Side-chain swaps in a nanobody against an Okeania DUF2949 protein

The target is the DUF2949 domain-containing protein from Okeania: MEGDRKTTLFLNFLQEELAISAAAISVARKHSEASCGPLPMILWKFGMISLQQLQQIFDWHESYDSNTLCYDRPI

The starting nanobody, numbered sequentially along its chain, is: DVQLVESGGGLVQPGGSLRLSCAASGRLSSLLVMGWFRQAPGKEREFIGAIFLLYNYPYYALSEKGRFTISRDNSKNTLYLQMNSLRPEDTAVYYCAASRHVELEANEFDYWGQGTLVTVSS

Here is the predicted structure of the unmutated complex.
């Protein structure tokens, strides 16, 4: 499904491009589920990522949305 | 390319409430952060709080005491500042600001409104 694919690509981006440990992501996901807060904001609130890394996450979403439009409409 | 227009300022008695609005127009799709600042006479501009637009997530200055709430109406491109339990020391010009970057320092904000005056006085 589209949501599962985006989530998989996003988690991979966090680990591979931003070098965020799986342990940190696991902790933040638990807090995100408990508080219903967005994962990147939890990561930032807990000091696990910097504002610069939060910027990279915002850039990733912008890039994904642009590519998804092209990707999801084959000609 | 981005225009910000504040409104809702005025004279209010101590203990009163005001809601400030910031109407945004122009090329808004690349904005990442919007925020509120204020500047009292003879003082430096002070950060109140901001909202990270992707997640609609508000963040407040540590000095803020929970009397102010930032919210947003996505359908109207409008940022709000709800101010409760106002005190004379809240008297200032209130500014709306926006950035295409994830930053919270005043010198990193790209766009500024003209400001709206809030006076808290009996």

All structures and binding effects described here are computed predictions rather than measurements.

1. Problem: Does Tyr57Val + Tyr59Asp + Arg100Gly give the target a stronger partner than the starting nanobody? Solution: No, a far weaker one is predicted. In the parent sequence, the best design so far, binder Tyr57 and Tyr59 in CDR2 rest on target Met41 and Trp44 respectively, while binder Arg100 grazes target Gln55. The variant cannot be placed reliably, but removing two rings plausibly costs hydrophobic contact.

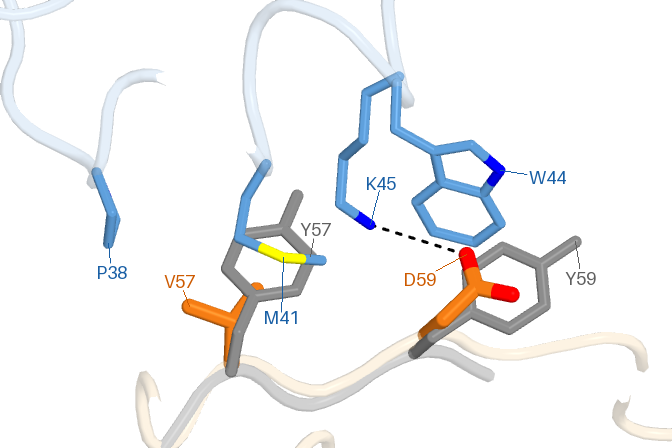
Tyr57Val + Tyr59Asp near target Met41 and Trp44, with old side chains gray, new ones orange and target residues blue. Each close-up shows one of several predicted models, with close polar atoms joined by dashes; some don't hold up in repeat predictions, and the text doesn't count them.

2. Problem: Would Tyr57His + Tyr59Leu + Val102Ile be a step backward? Solution: Yes, predicted binding worsens sharply, and no dependable pose emerges. Besides replacing both tyrosines, this enlarges binder Val102 in CDR3, which nestles against target Leu51, Gln55 and Phe58 and makes a backbone hydrogen bond to that glutamine. No single swap can be blamed.

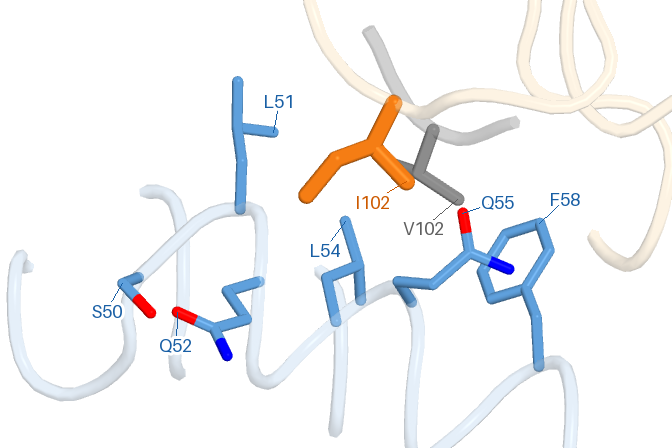
Val102Ile, overlaid on the parent pose, near target Leu51, Gln55 and Phe58.

3. Problem: Should Leu32Met + Phe52His go into affinity maturation? Solution: No; it is predicted to undermine binding severely. Binder Leu32 in CDR1 touches target Phe58, and binder Phe52 in CDR2 sits against target Met41, Trp44, Leu54 and Phe58. The new contacts are uncertain, but polar histidine probably suits that greasy helical surface poorly.

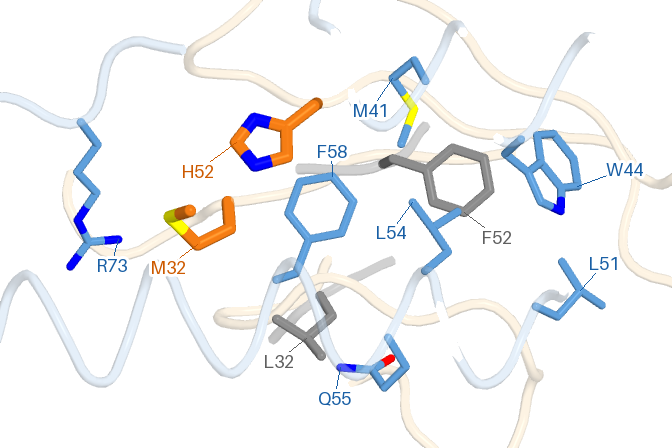
Leu32Met + Phe52His near target Met41, Trp44, Leu54 and Phe58.

4. Problem: Does Tyr55Phe + Tyr57Lys + Val102Ile improve complementarity with the target? Solution: No, modelled binding is far worse, with no trustworthy pose. Binder Tyr55 in CDR2 covers target Pro38, Pro40, Met41 and Phe58. Phenylalanine preserves that ring, so suspicion falls more on the charged lysine or bulkier isoleucine.

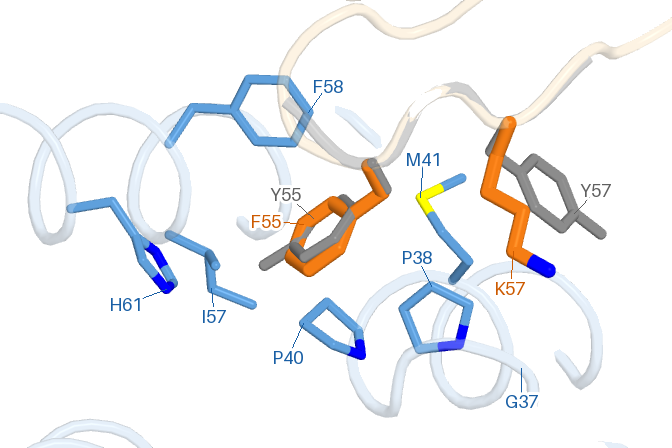
Tyr55Phe + Tyr57Lys, overlaid on the parent pose, near target Pro38, Pro40 and Met41.

5. Problem: Could you check whether Tyr55Asp + Tyr57Arg makes a stronger partner? Solution: It makes a far weaker one in the prediction, and its placement is unresolved. Both binder tyrosines lean on target Met41, and charged replacements likely match this nonpolar patch badly.

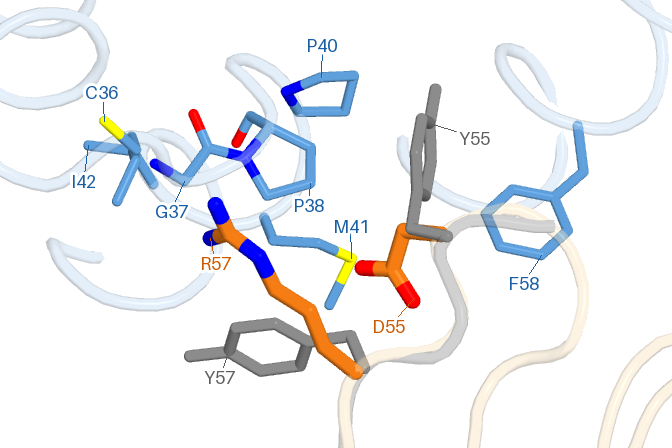
Tyr55Asp + Tyr57Arg, overlaid on the parent pose, near target Pro38, Pro40 and Met41.

6. Problem: Would Leu28Thr + Glu103Ser set this binder back? Solution: No, it is a predicted step forward and becomes the parent sequence. Binder position 28 in CDR1 has no steady target contact before or after. In CDR3, Ser103 just brushes target Leu51, where glutamate made no lasting contact. These contacts do not explain the gain.

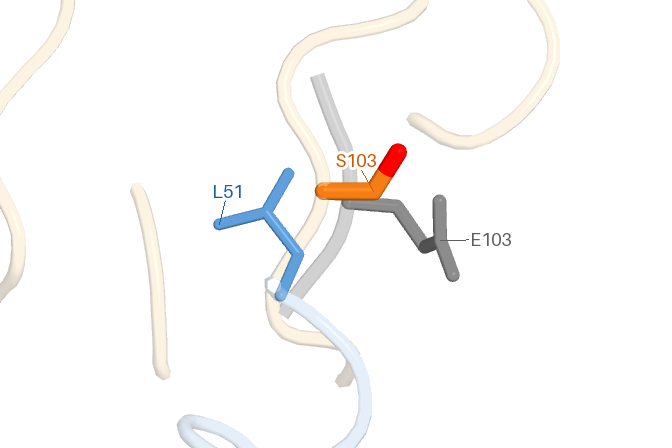
Glu103Ser beside target Leu51.

7. Problem: Should Leu32Ile + Leu54Val enter affinity maturation? Solution: Optional; predicted binding seems unaffected, and the parent sequence stays. Both binder positions still touch target Phe58. Binder Val54 gives up target His61 and Pro74, binder Tyr55 also loses that proline, and binder Val102 gains target Leu51. The lost contacts may be minor or compensated.

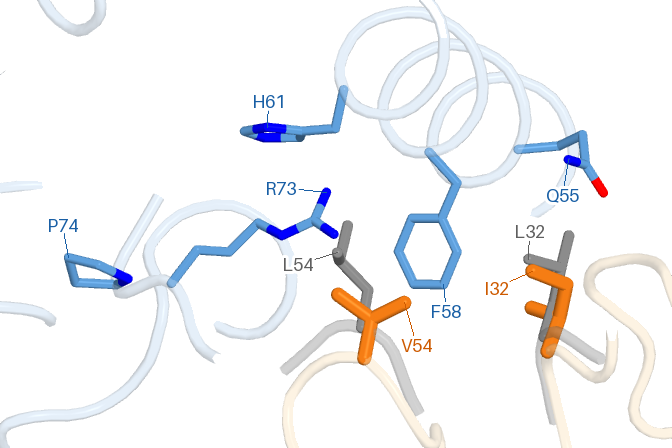
Leu32Ile + Leu54Val near target Phe58, His61 and Pro74.

8. Problem: Does Tyr55Phe + His101Ile improve the interface? Solution: No, computed binding is about unchanged, so neither swap is kept. Binder Phe55 retains target Pro38, Pro40, Met41 and Phe58 and adds His61, but loses target Pro74 and Ile75, including a hydrogen bond to the latter's backbone. Either residue at binder position 101 only grazes target Gln55. The tyrosine's ring seems to matter more than its hydroxyl.

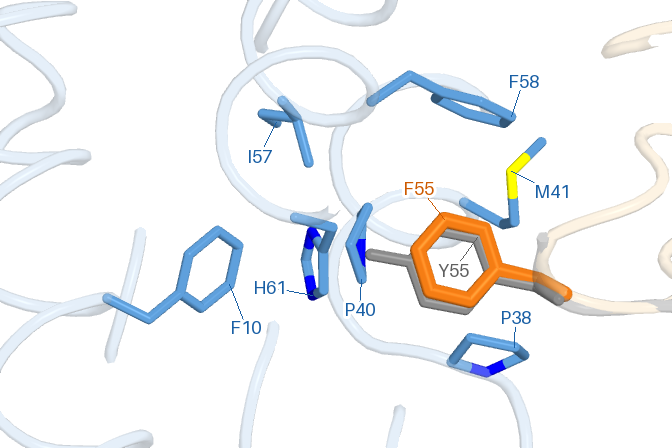
Tyr55Phe near target Pro38, Pro40, Met41, Phe58 and His61.

9. Problem: Does Tyr55Ser + Leu104Phe make a stronger partner than the parent sequence? Solution: No, a much weaker one is expected, without a reliable pose. Serine is probably too small to replace the ring of binder Tyr55. Binder Leu104 in CDR3 lies against target Trp44 and Leu51, where phenylalanine might also fit poorly.

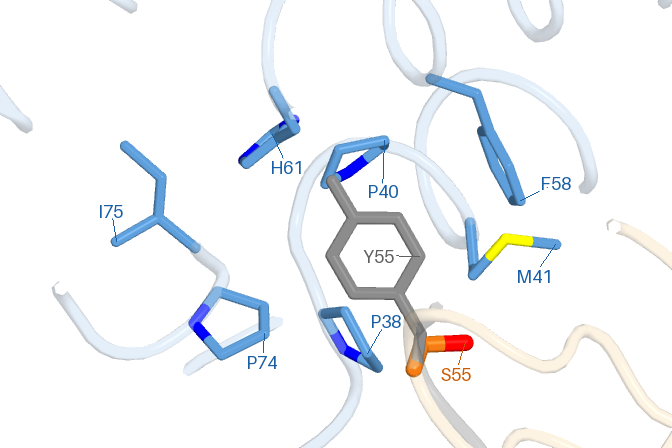
Tyr55Ser, overlaid on the parent pose, near target Pro38, Pro40, Met41 and Phe58.

10. Problem: Would Tyr55Trp + Tyr57Asn be a step backward? Solution: Yes, a large one in predicted binding. Binder Trp55 gains target Leu54 and Ile57 but loses Pro74, Ile75 and the hydrogen bond there. Binder Asn57 still touches target Met41, while binder Phe52 loses target Leu51. The larger ring may disturb neighboring packing, or asparagine may cover methionine poorly.

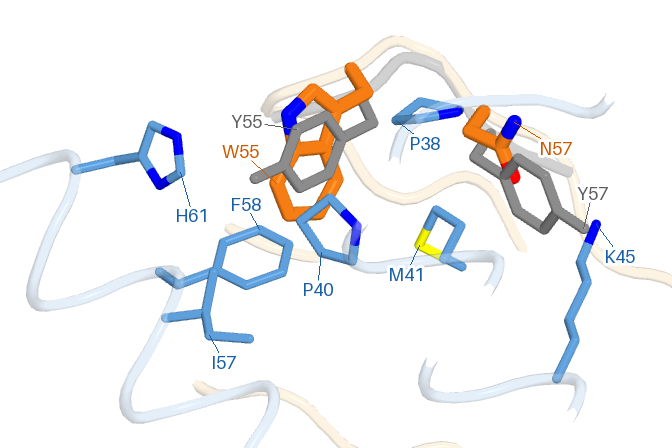
Tyr55Trp + Tyr57Asn near target Met41, Ile57 and Phe58.

11. Problem: Does Phe52Met + His101Ser belong in affinity maturation? Solution: No; it seems to undermine modelled binding badly. Binder Met52 keeps target Met41 and Phe58 but loses Trp44, Leu51 and Leu54. Binder Val102 trades target Leu54 for Leu51, and binder Leu104 loses target Trp44. Since binder position 101 still only skims target Gln55, the missing ring is the likelier cause.

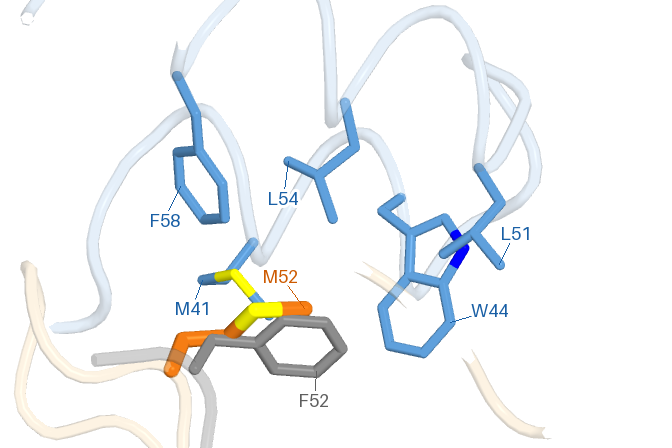
Phe52Met near target Met41, Trp44, Leu51, Leu54 and Phe58.

12. Problem: Does Leu54Phe + Tyr57Leu + His101Leu improve complementarity? Solution: No, predicted binding worsens greatly. Binder Phe54 keeps target Phe58 and His61 but loses Pro74, while binder Leu57 touches target Pro38 as well as Met41. Binder position 101 stays marginal, and binder Phe52 loses target Leu51. Such modest shifts leave the large drop unexplained.

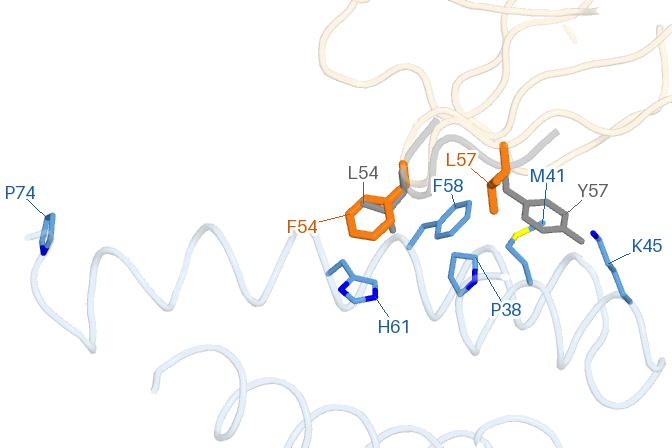
Leu54Phe + Tyr57Leu near target Pro38, Met41, Phe58 and His61.

13. Problem: Does Leu32Lys + Tyr57Phe give the target a stronger partner? Solution: Yes, a stronger one is predicted, and both swaps carry forward. Binder Lys32 keeps contact with target Phe58 and adds a salt bridge to Glu62. Binder Phe57 holds target Met41 and also reaches Lys45. Either addition could account for the gain.

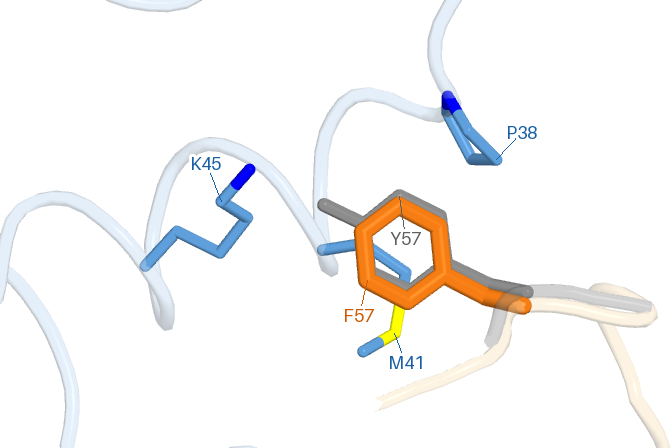
Tyr57Phe near target Pro38, Met41 and Lys45.

14. Problem: Would Lys32Tyr + Phe57Tyr + Ser99Thr set the binder back? Solution: No, predicted binding advances, making this the parent sequence. Binder Tyr32 lies against target Gln55 and Phe58, replacing the salt bridge with hydrogen bonds to target Asp59 and Glu62. Restored binder Tyr57 keeps target Met41 but loses Lys45, and binder position 99 still makes no steady contact. Tyr32 is the likeliest contributor, though it is not tested alone.

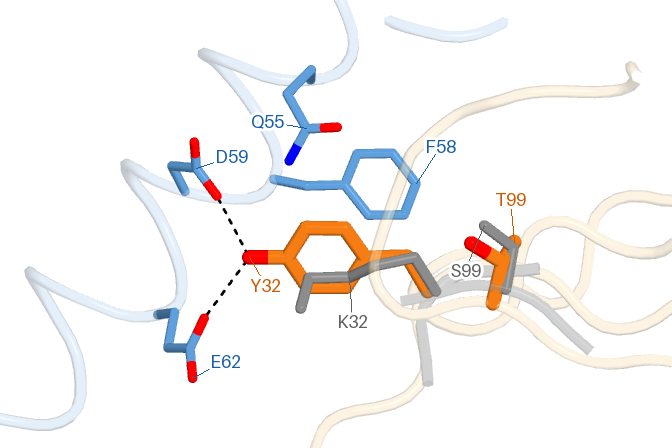
Lys32Tyr + Ser99Thr with target Gln55, Phe58, Asp59 and Glu62.

15. Problem: Should Tyr32Phe + Tyr59Ile go into affinity maturation? Solution: No; computed binding falls steeply. Binder Phe32 keeps the packing but cannot hydrogen-bond to target Asp59 and Glu62. Binder Ile59 still meets target Trp44, though without an aromatic face. Either loss may matter.

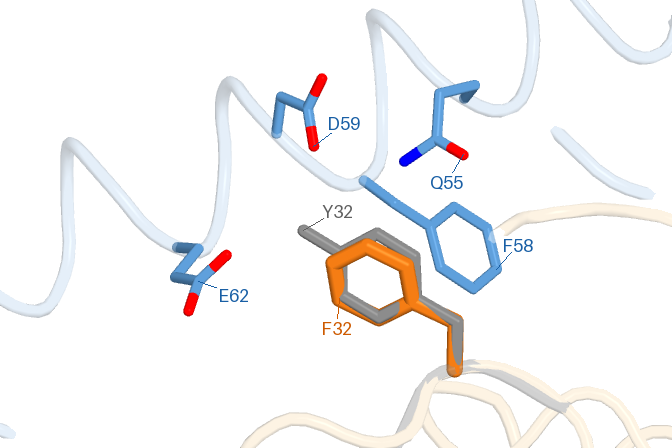
Tyr32Phe near target Gln55, Phe58, Asp59 and Glu62.

16. Problem: Does Tyr32Val + Tyr55Leu + Tyr57Pro improve the fit? Solution: No, predicted binding is far poorer, and no convincing pose is found. The binder gives up rings that cover target Met41 and Phe58, along with Tyr32's hydrogen bonds. Proline may also distort CDR2.

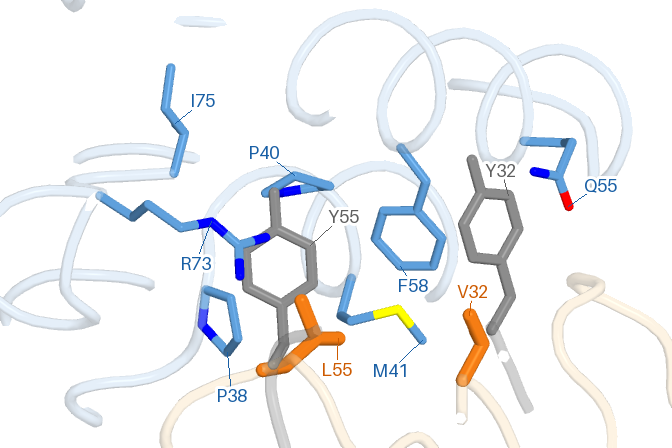
Tyr32Val + Tyr55Leu near target Pro40, Met41, Gln55 and Phe58.

17. Problem: Is Tyr55Lys + Tyr57Asp a stronger partner than the parent sequence? Solution: No, it is modelled as far weaker, with uncertain placement. The charges are reversed from variant 5 and fare similarly, suggesting that the patch around target Met41 prefers rings to either charge arrangement.

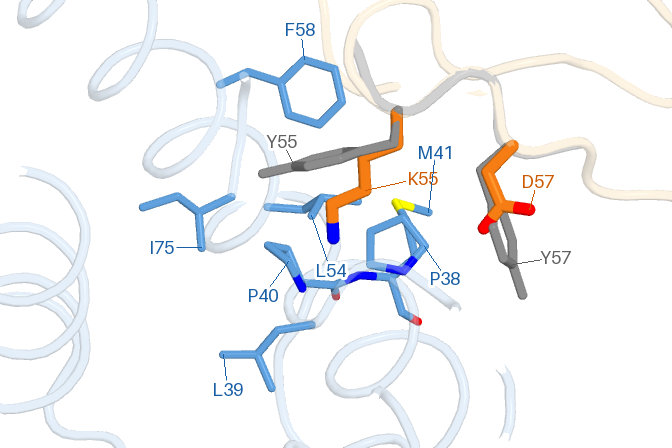
Tyr55Lys + Tyr57Asp, overlaid on the parent pose, near target Pro38, Pro40 and Met41.

18. Problem: Would Tyr32Asp + Phe52Val + Ser103Thr be a step backward? Solution: Yes, expected binding drops sharply, leaving no credible pose. Binder Asp32 may repel target Asp59 and Glu62, and valine probably cannot span the hydrophobic surface under binder Phe52. Binder Ser103 has only glancing contact with target Leu51 to lose.

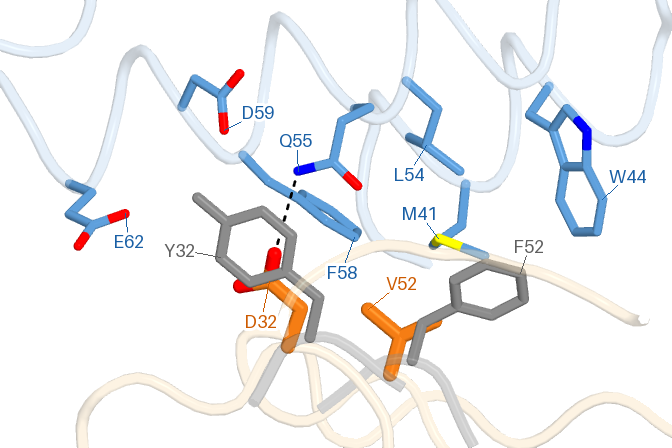
Tyr32Asp + Phe52Val near target Trp44, Phe58, Asp59 and Glu62.

19. Problem: Should Tyr32Thr + Leu54Ile + Tyr59Asn enter affinity maturation? Solution: No; it is predicted to weaken binding. Binder Thr32 and Ile54 touch only target Phe58, losing target Gln55, His61 and the hydrogen bonds to Asp59 and Glu62. Binder Asn59 keeps target Trp44 and adds a hydrogen bond to Lys45, apparently too little to compensate.

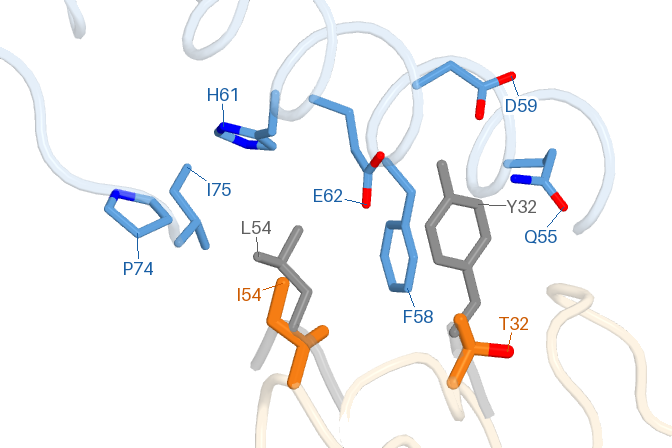
Tyr32Thr + Leu54Ile near target Phe58, Asp59, His61 and Glu62.

The best design is variant 14, which differs from the start by Leu28Thr + Leu32Tyr + Ser99Thr + Glu103Ser. It ranks far above the start in predicted binding, and its interface is modelled with moderate confidence.

Its sequence is: DVQLVESGGGLVQPGGSLRLSCAASGRTSSLYVMGWFRQAPGKEREFIGAIFLLYNYPYYALSEKGRFTISRDNSKNTLYLQMNSLRPEDTAVYYCAATRHVSLEANEFDYWGQGTLVTVSS

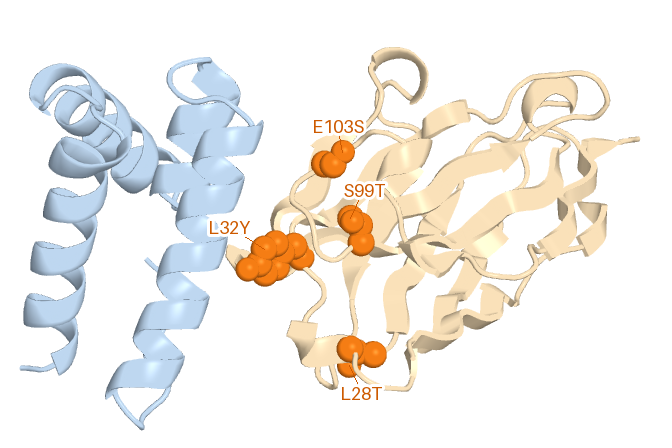
The final complex, with the target pale blue, the binder pale orange and side chains that differ from the start as orange spheres.

The predictions favor a binder that covers the target's hydrophobic surface with aromatic CDR2 side chains. Binder Phe52 spans target Met41, Trp44, Leu51, Leu54 and Phe58. Tyrosine or phenylalanine suits binder positions 55 and 57 around target Met41, and binder Tyr59 suits target Trp44. Aliphatic binder residues Leu54, Val102 and Leu104 complete the packing, with Val102 adding a backbone hydrogen bond to target Gln55. At binder position 32, the favored side chain touches target Phe58 while reaching the neighboring acidic residues, as tyrosine does with target Asp59 and Glu62.

The predictions argue against removing the CDR2 rings, putting charges at binder positions 55 and 57, or giving up the polar contacts of position 32. Because every variant combines swaps, these preferences for individual positions remain inferences.